# Editing a nanobody against 40S ribosomal protein S13-2

The target was 40S ribosomal protein S13-2 from lamiids, possibly a single domain of it.

Target sequence: MCVKSVTGSKILRILKAHGLAPEIPEDLYHLIKKAVAIRKHLERNRKDKDSKFRLILVESRIHRLARYYKKTKKLPPVWKYESTTASTLVA

Starting nanobody, numbered sequentially like the target: QVQLQESGGGLVQPGGSLRLSCAASGSVTSIYNNGWYRQAPGKQRELVAAILHGDRLIYADSVKGRFTISRDNAKNTVYLQMNSLKPEDTAVYYCTAELDDSPLTYWGQGTQVTVSS

Predicted structure:
């Protein structure tokens, strides 16, 4: 399988199209999707403290599951959750 | 397999206090997060308080200053001290635990707290 050098976002699409991007376990995927939605809500509602705390909890659970799945080899050891780019991991 | 059991609920007058306990038993290794949730009749379950990895504390705005979450790792027990109770705090209270070596969130069966006006 060959990966062609292109722009950063195009490289990710090419890897997914060829099945080279690792599958994210379903429970982790749903937590990431929830975190992205909460962060988007907070962009318009910066003083919503309940959602800010909910985001902190959800991201704590994301970090916990990522550690667990790396240990059990369901995620690559170099995989990382980044809040700034998390939207590219979900549909 | 981990089981969580809440205790300490009951009937209390407004302004009173209760202390909830939640003991984890079974194959309890290292607890990552603990939480307390509540559900009043006809309402959605809501987060009350959590103590996260690194002892980071979260409280719902409605309970901040009145409730305190704590835990005793030696006993695998999480607590919720509830002071200055109001009728609005009436609900079934559930504890949660998330272990370092499991993808699951464990839930207790719930304990009823009733604050009669």

All structures and binding effects described here were computed, and none were measured.

## Design 1: E98R and D100N

In the binder's CDR3, Glu98 formed salt bridges with target Arg61 and Arg64, while Asp100 paired with target Arg67. When E98R and D100N were introduced, predicted binding weakened sharply. The variant could not be placed reliably on the target. Removing both acids and adding a positive charge beside these arginines probably turned attraction into repulsion.

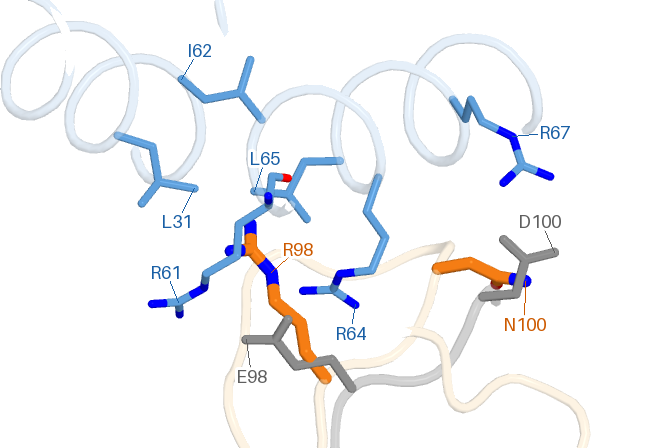
E98R and D100N are overlaid on the earlier pose near target Arg61, Arg64 and Arg67, with old side chains gray, new ones orange and target residues blue. Here and below, any dashes link polar atoms that lie close in one sampled model; the discussion ignores those that don't recur across predictions.

## Design 2: R56K and S102Y

The binder's Arg56, in CDR2, rested against target Ile56, and Ser102, in CDR3, made a backbone hydrogen bond to target Arg64. Given R56K and S102Y, the model expected diminished binding. No dependable pose emerged. Lysine may have fitted the isoleucine less well, or the bulky tyrosine may have disturbed the loop.

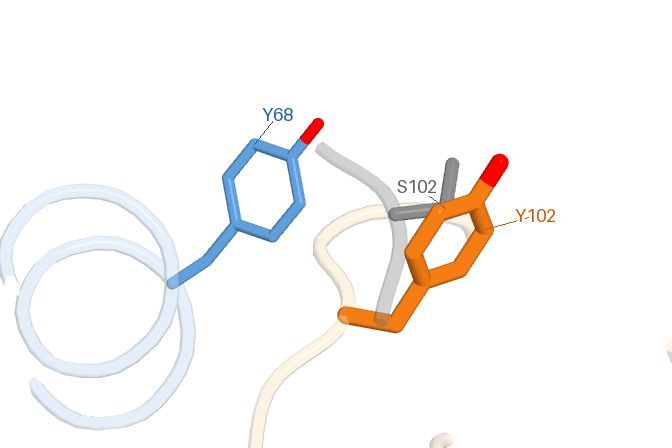
S102Y is shown with target Tyr68.

## Design 3: S102V and P103L

Binder Ser102 and Pro103 both hydrogen-bonded to target Arg64 through their backbones, and the proline also lay against target Tyr68. S102V with P103L weakened predicted binding and left the pose uncertain. Backbone bonds depend on loop shape, which proline's ring restricts and valine's branching can alter, so either edit might have misaligned them.

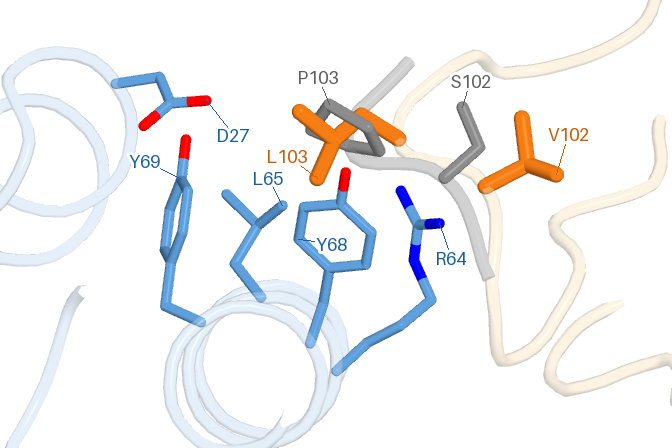
S102V and P103L are shown with target Arg64, Leu65, Tyr68 and Tyr69.

## Design 4: Y32R and E98R

The binder's Tyr32, in CDR1, leaned on target Arg64, which also shared a salt bridge with binder Glu98. What happened with Y32R and E98R was that computed binding fell steeply. No convincing complex formed in the prediction, plausibly because the added arginines faced an already positive surface.

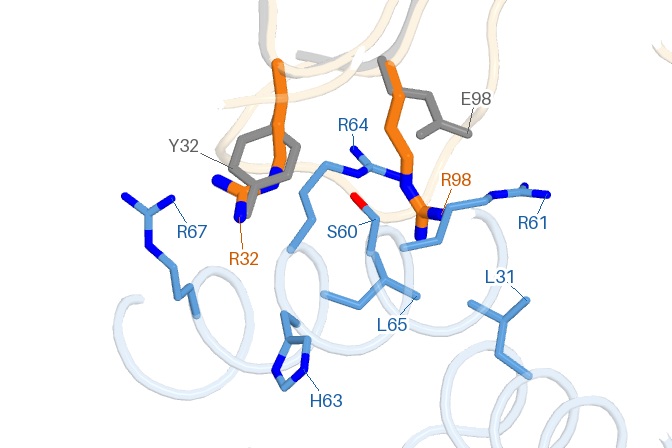
Y32R and E98R are overlaid on the earlier pose near target Arg61, His63, Arg64 and Arg67.

## Design 5: R56A

This edit cut back binder Arg56, the CDR2 residue touching target Ile56. The computed read on R56A was a probable loss in affinity. The pose became unreliable. As the edit came alone, it suggested that the long side chain was useful here, perhaps by covering the isoleucine with its hydrocarbon stretch.

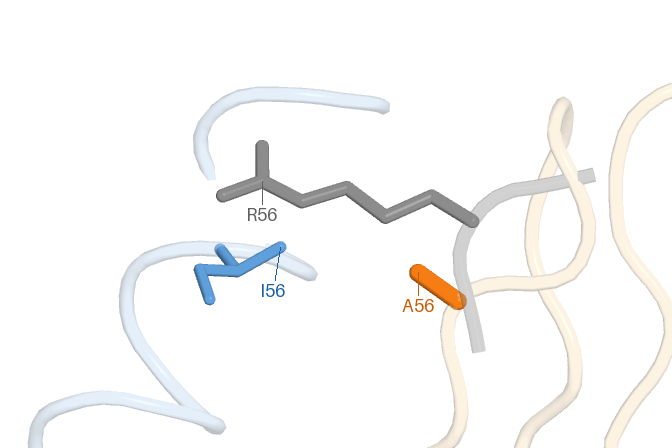
R56A is shown with target Ile56.

## Design 6: D100T and P103G

In CDR3, binder Asp100 paired with target Arg67, while Pro103 met target Tyr68 and bonded to Arg64 through its backbone. With D100T and P103G introduced, predicted binding became much weaker, and the binder found no settled position. Threonine removed a negative charge and glycine probably loosened the loop, but their effects could not be separated.

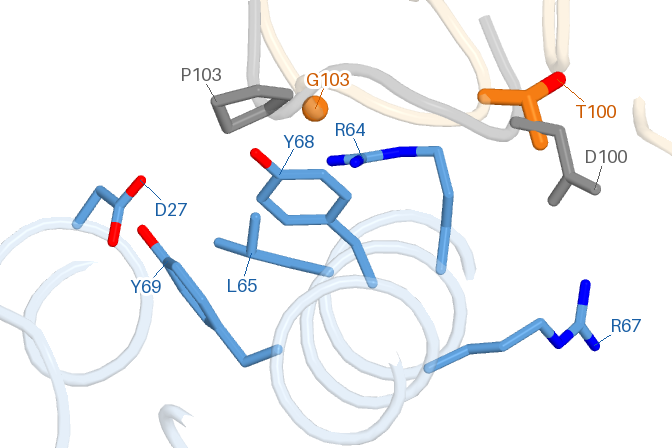
D100T and P103G are shown with target Arg64, Arg67 and Tyr68.

## Design 7: E98D and T105D

Binder Glu98 bridged target Arg61 and Arg64, whereas Thr105, later in CDR3, only grazed Arg64. Given E98D and T105D, the model expected greatly diminished binding. It offered no trustworthy pose. Extra negative charge was evidently not enough: aspartate is a carbon shorter than glutamate and may have fallen short of the arginines, or a charge at 105 may have been unwelcome.

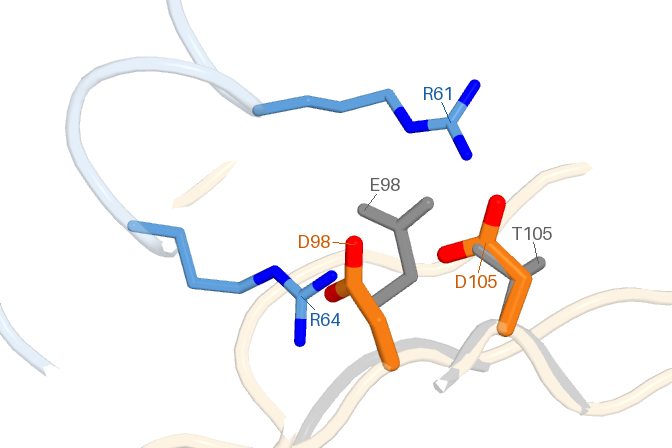
E98D and T105D are overlaid on the earlier pose beside target Arg61 and Arg64.

## Design 8: Y32T

This edit put a small side chain in place of binder Tyr32, the CDR1 ring lying against target Arg64. Y32T weakened predicted binding severely, leaving no clear docking position. Threonine kept a hydroxyl but lacked tyrosine's reach and flat face, which likely suited the arginine.

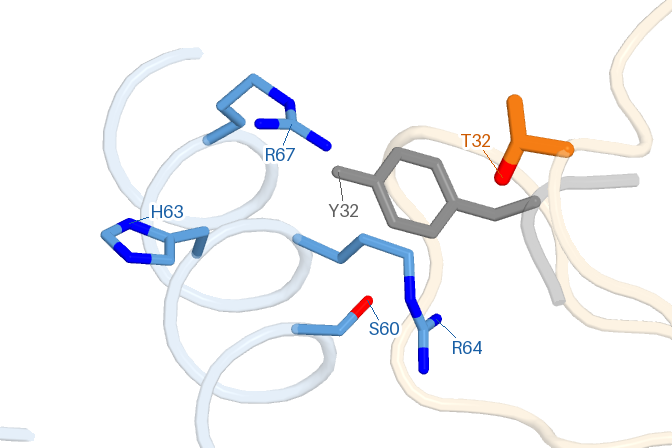
Y32T is shown with target Ser60, His63, Arg64 and Arg67.

## Design 9: E98D and P103M

Both CDR3 positions engaged target Arg64, Glu98 by a salt bridge and Pro103 by its backbone, and they also reached target Arg61 and Tyr68, respectively. With E98D and P103M, modelled binding went down a long way. The pose was again doubtful. A shorter acid or a less rigid loop could each have undermined the hold on Arg64.

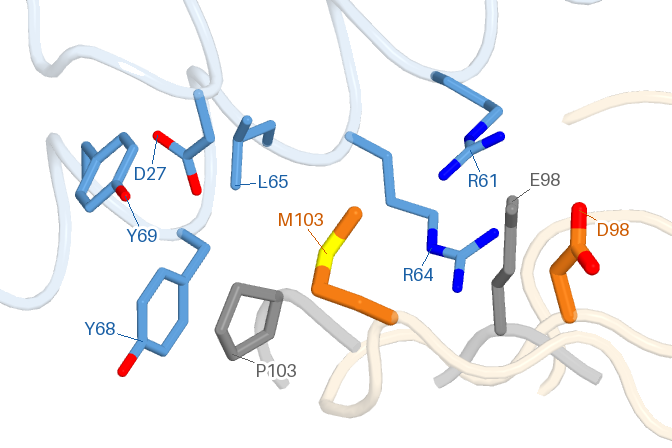
E98D and P103M are shown with target Arg61, Arg64 and Tyr68.

## Design 10: T105V

Binder Thr105, in CDR3, made only glancing contact with target Arg64. The computed read on T105V was a probable gain in affinity, and it became the best design so far.

Val105 brushed target Arg61 as well as Arg64, and neighbouring binder Leu104 gained a backbone hydrogen bond to Arg64. Valine keeps threonine's shape but exchanges its hydroxyl for a methyl group. With so little direct contact, the benefit may have come from settling the loop.

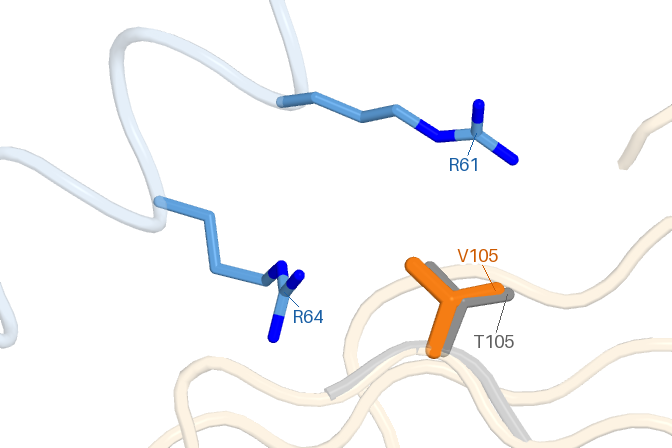
T105V is shown with target Arg61 and Arg64.

## Design 11: Y32E and R56M

In the best design so far, now carrying T105V, binder Tyr32 lay against target Arg64 and binder Arg56 against target Ile56. When Y32E and R56M were introduced, predicted binding dropped heavily, with no reliable pose. Although glutamate can attract arginine and methionine can nestle against isoleucine, the pair apparently could not replace the original side chains.

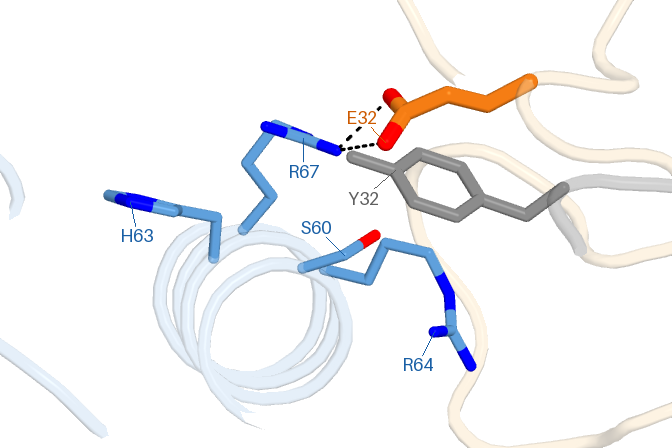
Y32E is shown with target Ser60, His63, Arg64 and Arg67.

## Design 12: N33R and V105D

Binder Asn33, in CDR1, hydrogen-bonded to target Ser60, and Val105 lightly touched target Arg61 and Arg64. Given N33R and V105D, the model expected far poorer binding and could not settle on a pose. Arginine may have been too large or too positive for this spot. Aspartate at 105 had also featured in design 7, but was never tested alone.

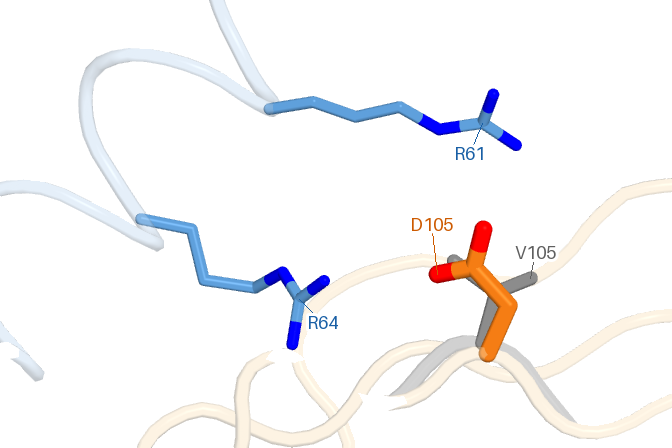
V105D is overlaid on the earlier pose beside target Arg61 and Arg64.

## Design 13: Y32S and V105L

Binder Tyr32 sat against target Arg64, with Val105 at the fringe of Arg61 and Arg64. Y32S with V105L greatly weakened predicted binding, and no credible pose remained. Losing the ring could have been enough, as Y32T had suggested, so this design said little about leucine at 105.

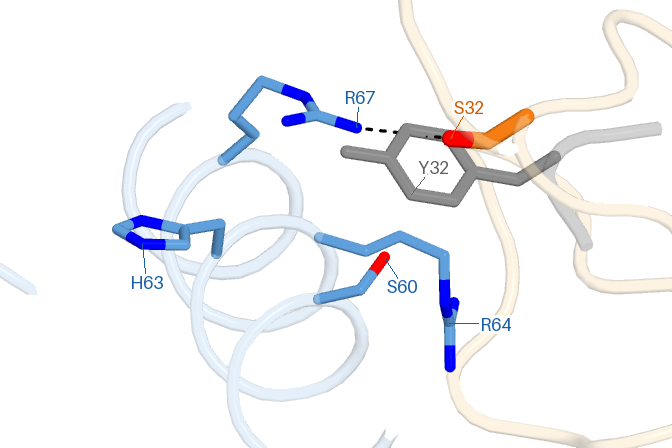
Y32S is shown with target Ser60, His63, Arg64 and Arg67.

## Design 14: Y32F

This edit removed only the hydroxyl from binder Tyr32, whose ring contacted target Arg64. What happened with Y32F was that computed binding went down sharply.

Phe32 still lay against Arg64, but binder Pro103 and Leu104 lost their backbone hydrogen bonds to that arginine. A ring alone was therefore not sufficient. The hydroxyl may have helped keep Arg64 and CDR3 aligned, although the contacts did not show how.

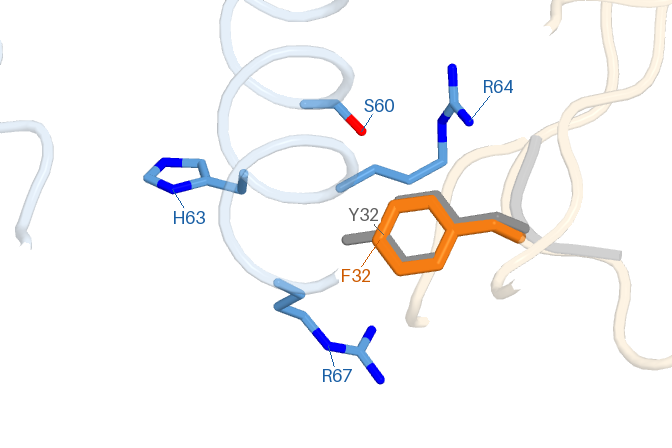
Y32F is shown with target Ser60, His63, Arg64 and Arg67.

## Design 15: L57K and D101S

The binder's Leu57, in CDR2, had no lasting contact with the target, and Asp101, in CDR3, just skimmed target Tyr68. The computed read on L57K with D101S was a probable gain in affinity. Both joined T105V in the best design so far.

Lys57 likewise made no stable contact, and Ser101 still only skimmed Tyr68. Binder Ile58 lost its contact with target Ile56, and Leu104 lost its backbone bond to target Arg64. These changes did not explain the improvement.

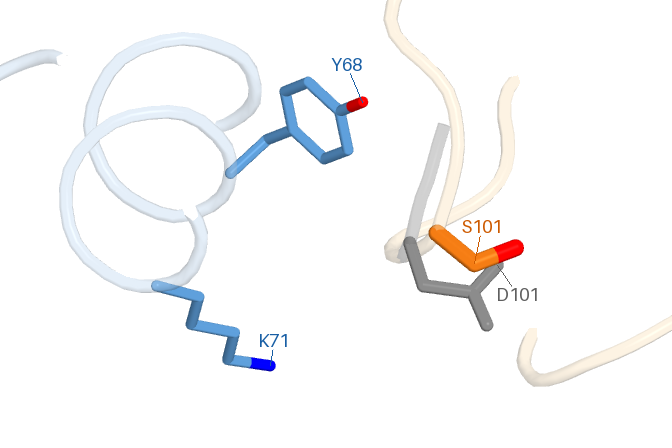
D101S is shown with target Tyr68 and Lys71.

## Design 16: N33T and D100E

Binder Asn33 hydrogen-bonded to target Ser60, and Asp100 formed a salt bridge with target Arg67. When N33T and D100E were introduced, predicted binding improved, and both were carried into the best design so far.

Neither original bond survived: Thr33 lightly touched target Leu57 and Ser60, and Glu100 grazed target Arg67 and Tyr68. Elsewhere, binder His53 gained a hydrogen bond to Arg67, framework Leu47 met target Phe53, and Ile58 returned to target Ile56. Binder Leu52 left target Ile56 and Leu57, and binder Asp61 lost a backbone bond to target Asp50. The gain probably reflected a reseating of the binder, which could not be credited to either edit alone.

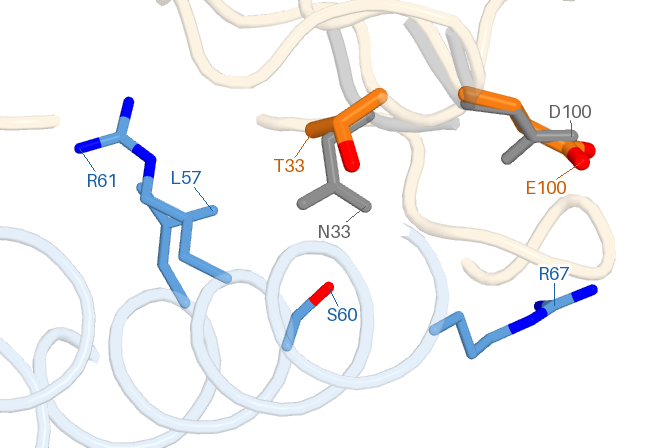
N33T and D100E are shown with target Leu57, Ser60, Arg61 and Arg67.

## Design 17: Y32E and H53Q

Binder Tyr32 now lay against target Arg64 and Arg67, and His53, in CDR2, hydrogen-bonded to Arg67. Given Y32E and H53Q, the model expected much diminished binding.

Glu32 still touched Arg64 and formed a salt bridge with Arg67, but Gln53 had no persistent partner. Binder Leu47 and Ala60 came away from target Phe53, and Ile58 from target Ile56. Binder Asp61 regained its backbone bond to target Asp50, but with their negative charges close together. The new salt bridge apparently could not offset that repulsion and the lost contacts.

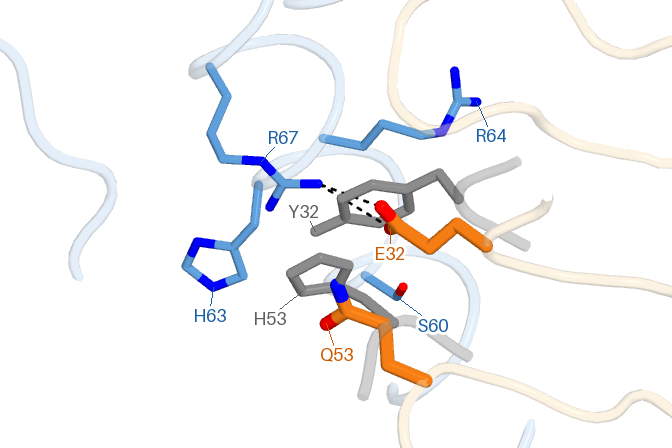
Y32E and H53Q are shown with target Ser60, His63, Arg64 and Arg67.

## Design 18: S30V and L99Y

Binder Ser30, in CDR1, had no regular target contact, while Leu99, in CDR3, bonded to target Arg64 through its backbone. S30V with L99Y had little effect on predicted binding, and neither was kept. Val30 stayed clear of the target, and Tyr99 only brushed Arg64, without the hydrogen bond. Neither side chain seemed placed to contribute much.

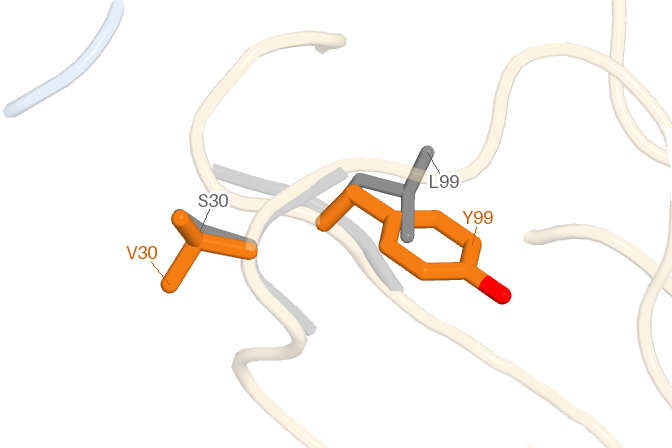
S30V and L99Y are shown, with no target residue near enough to be drawn.

## Design 19: K57L and S101D

These edits reversed design 15 at binder Lys57, which had no lasting target contact, and Ser101, which skimmed target Tyr68. With K57L and S101D, computed binding stayed about where it was, so the best design so far was retained. The restored leucine made no stable contact, and the aspartate only skimmed Tyr68. The earlier benefit may have been fragile, or may have mattered only before N33T and D100E.

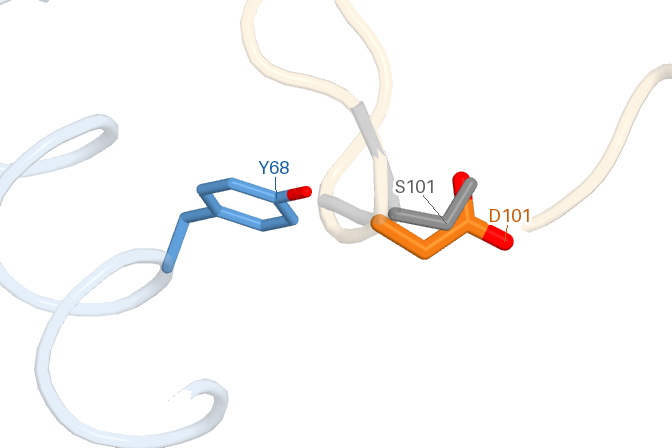
S101D is shown with target Tyr68.

## The best design overall

Design 16 was the best overall, carrying N33T, L57K, D100E, D101S and T105V. It was predicted to bind far better than the starting nanobody, and its interface was modelled with confidence.

Final sequence: QVQLQESGGGLVQPGGSLRLSCAASGSVTSIYTNGWYRQAPGKQRELVAAILHGDRKIYADSVKGRFTISRDNAKNTVYLQMNSLKPEDTAVYYCTAELESSPLVYWGQGTQVTVSS

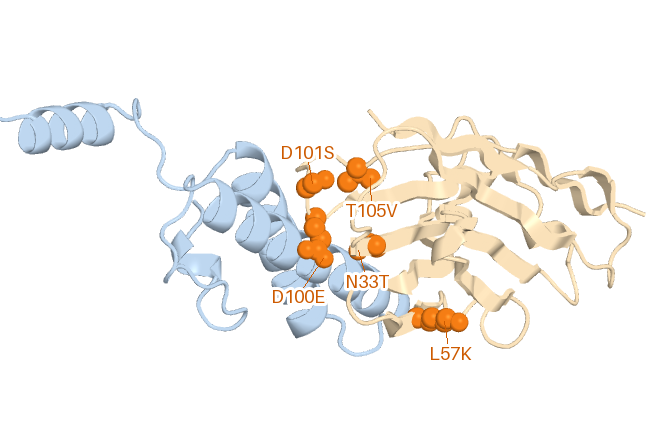
The final complex is shown with the target in pale blue, the binder in pale orange and the side chains that differ from the start as orange spheres.

## What this target wants from a binder

The predictions favored a close fit around the target's helical Arg61, Arg64 and Arg67. Binder Tyr32 lay against the latter two, and even phenylalanine could not replace it. Glu98 supplied a long acidic side chain for Arg61 and Arg64, while the backbones of Leu99, Ser102 and Pro103 held Arg64 and the proline ring met target Tyr68. Every design that changed Glu98, Ser102 or Pro103 fared worse, though each included a second edit. Small, nonpolar valine was favored at 105, where it finally rested against Arg61. Binder His53 and Tyr37 provided hydrogen bonds to Arg67 and Arg61, respectively.

The favored design also covered the target's Phe53, Ile56 and Leu57 with nonpolar side chains from binder Leu47, Ile58 and Ala60. Binder Arg56 seemed worth keeping given the R56A result, although it was not among the final contacts. Thr33 and Glu100 were favored as a pair, while binder positions 30, 57 and 101 appeared tolerant.

The predictions argued against replacing Tyr32, shortening Glu98, loosening CDR3 or pointing positive charge at the target's arginines. Acids near target Asp50 also looked undesirable, and binder Glu46 remained an untested case. Adding negative charge to this positive surface brought no predicted gain in the designs tried, so the fit of each side chain appeared to matter alongside its charge.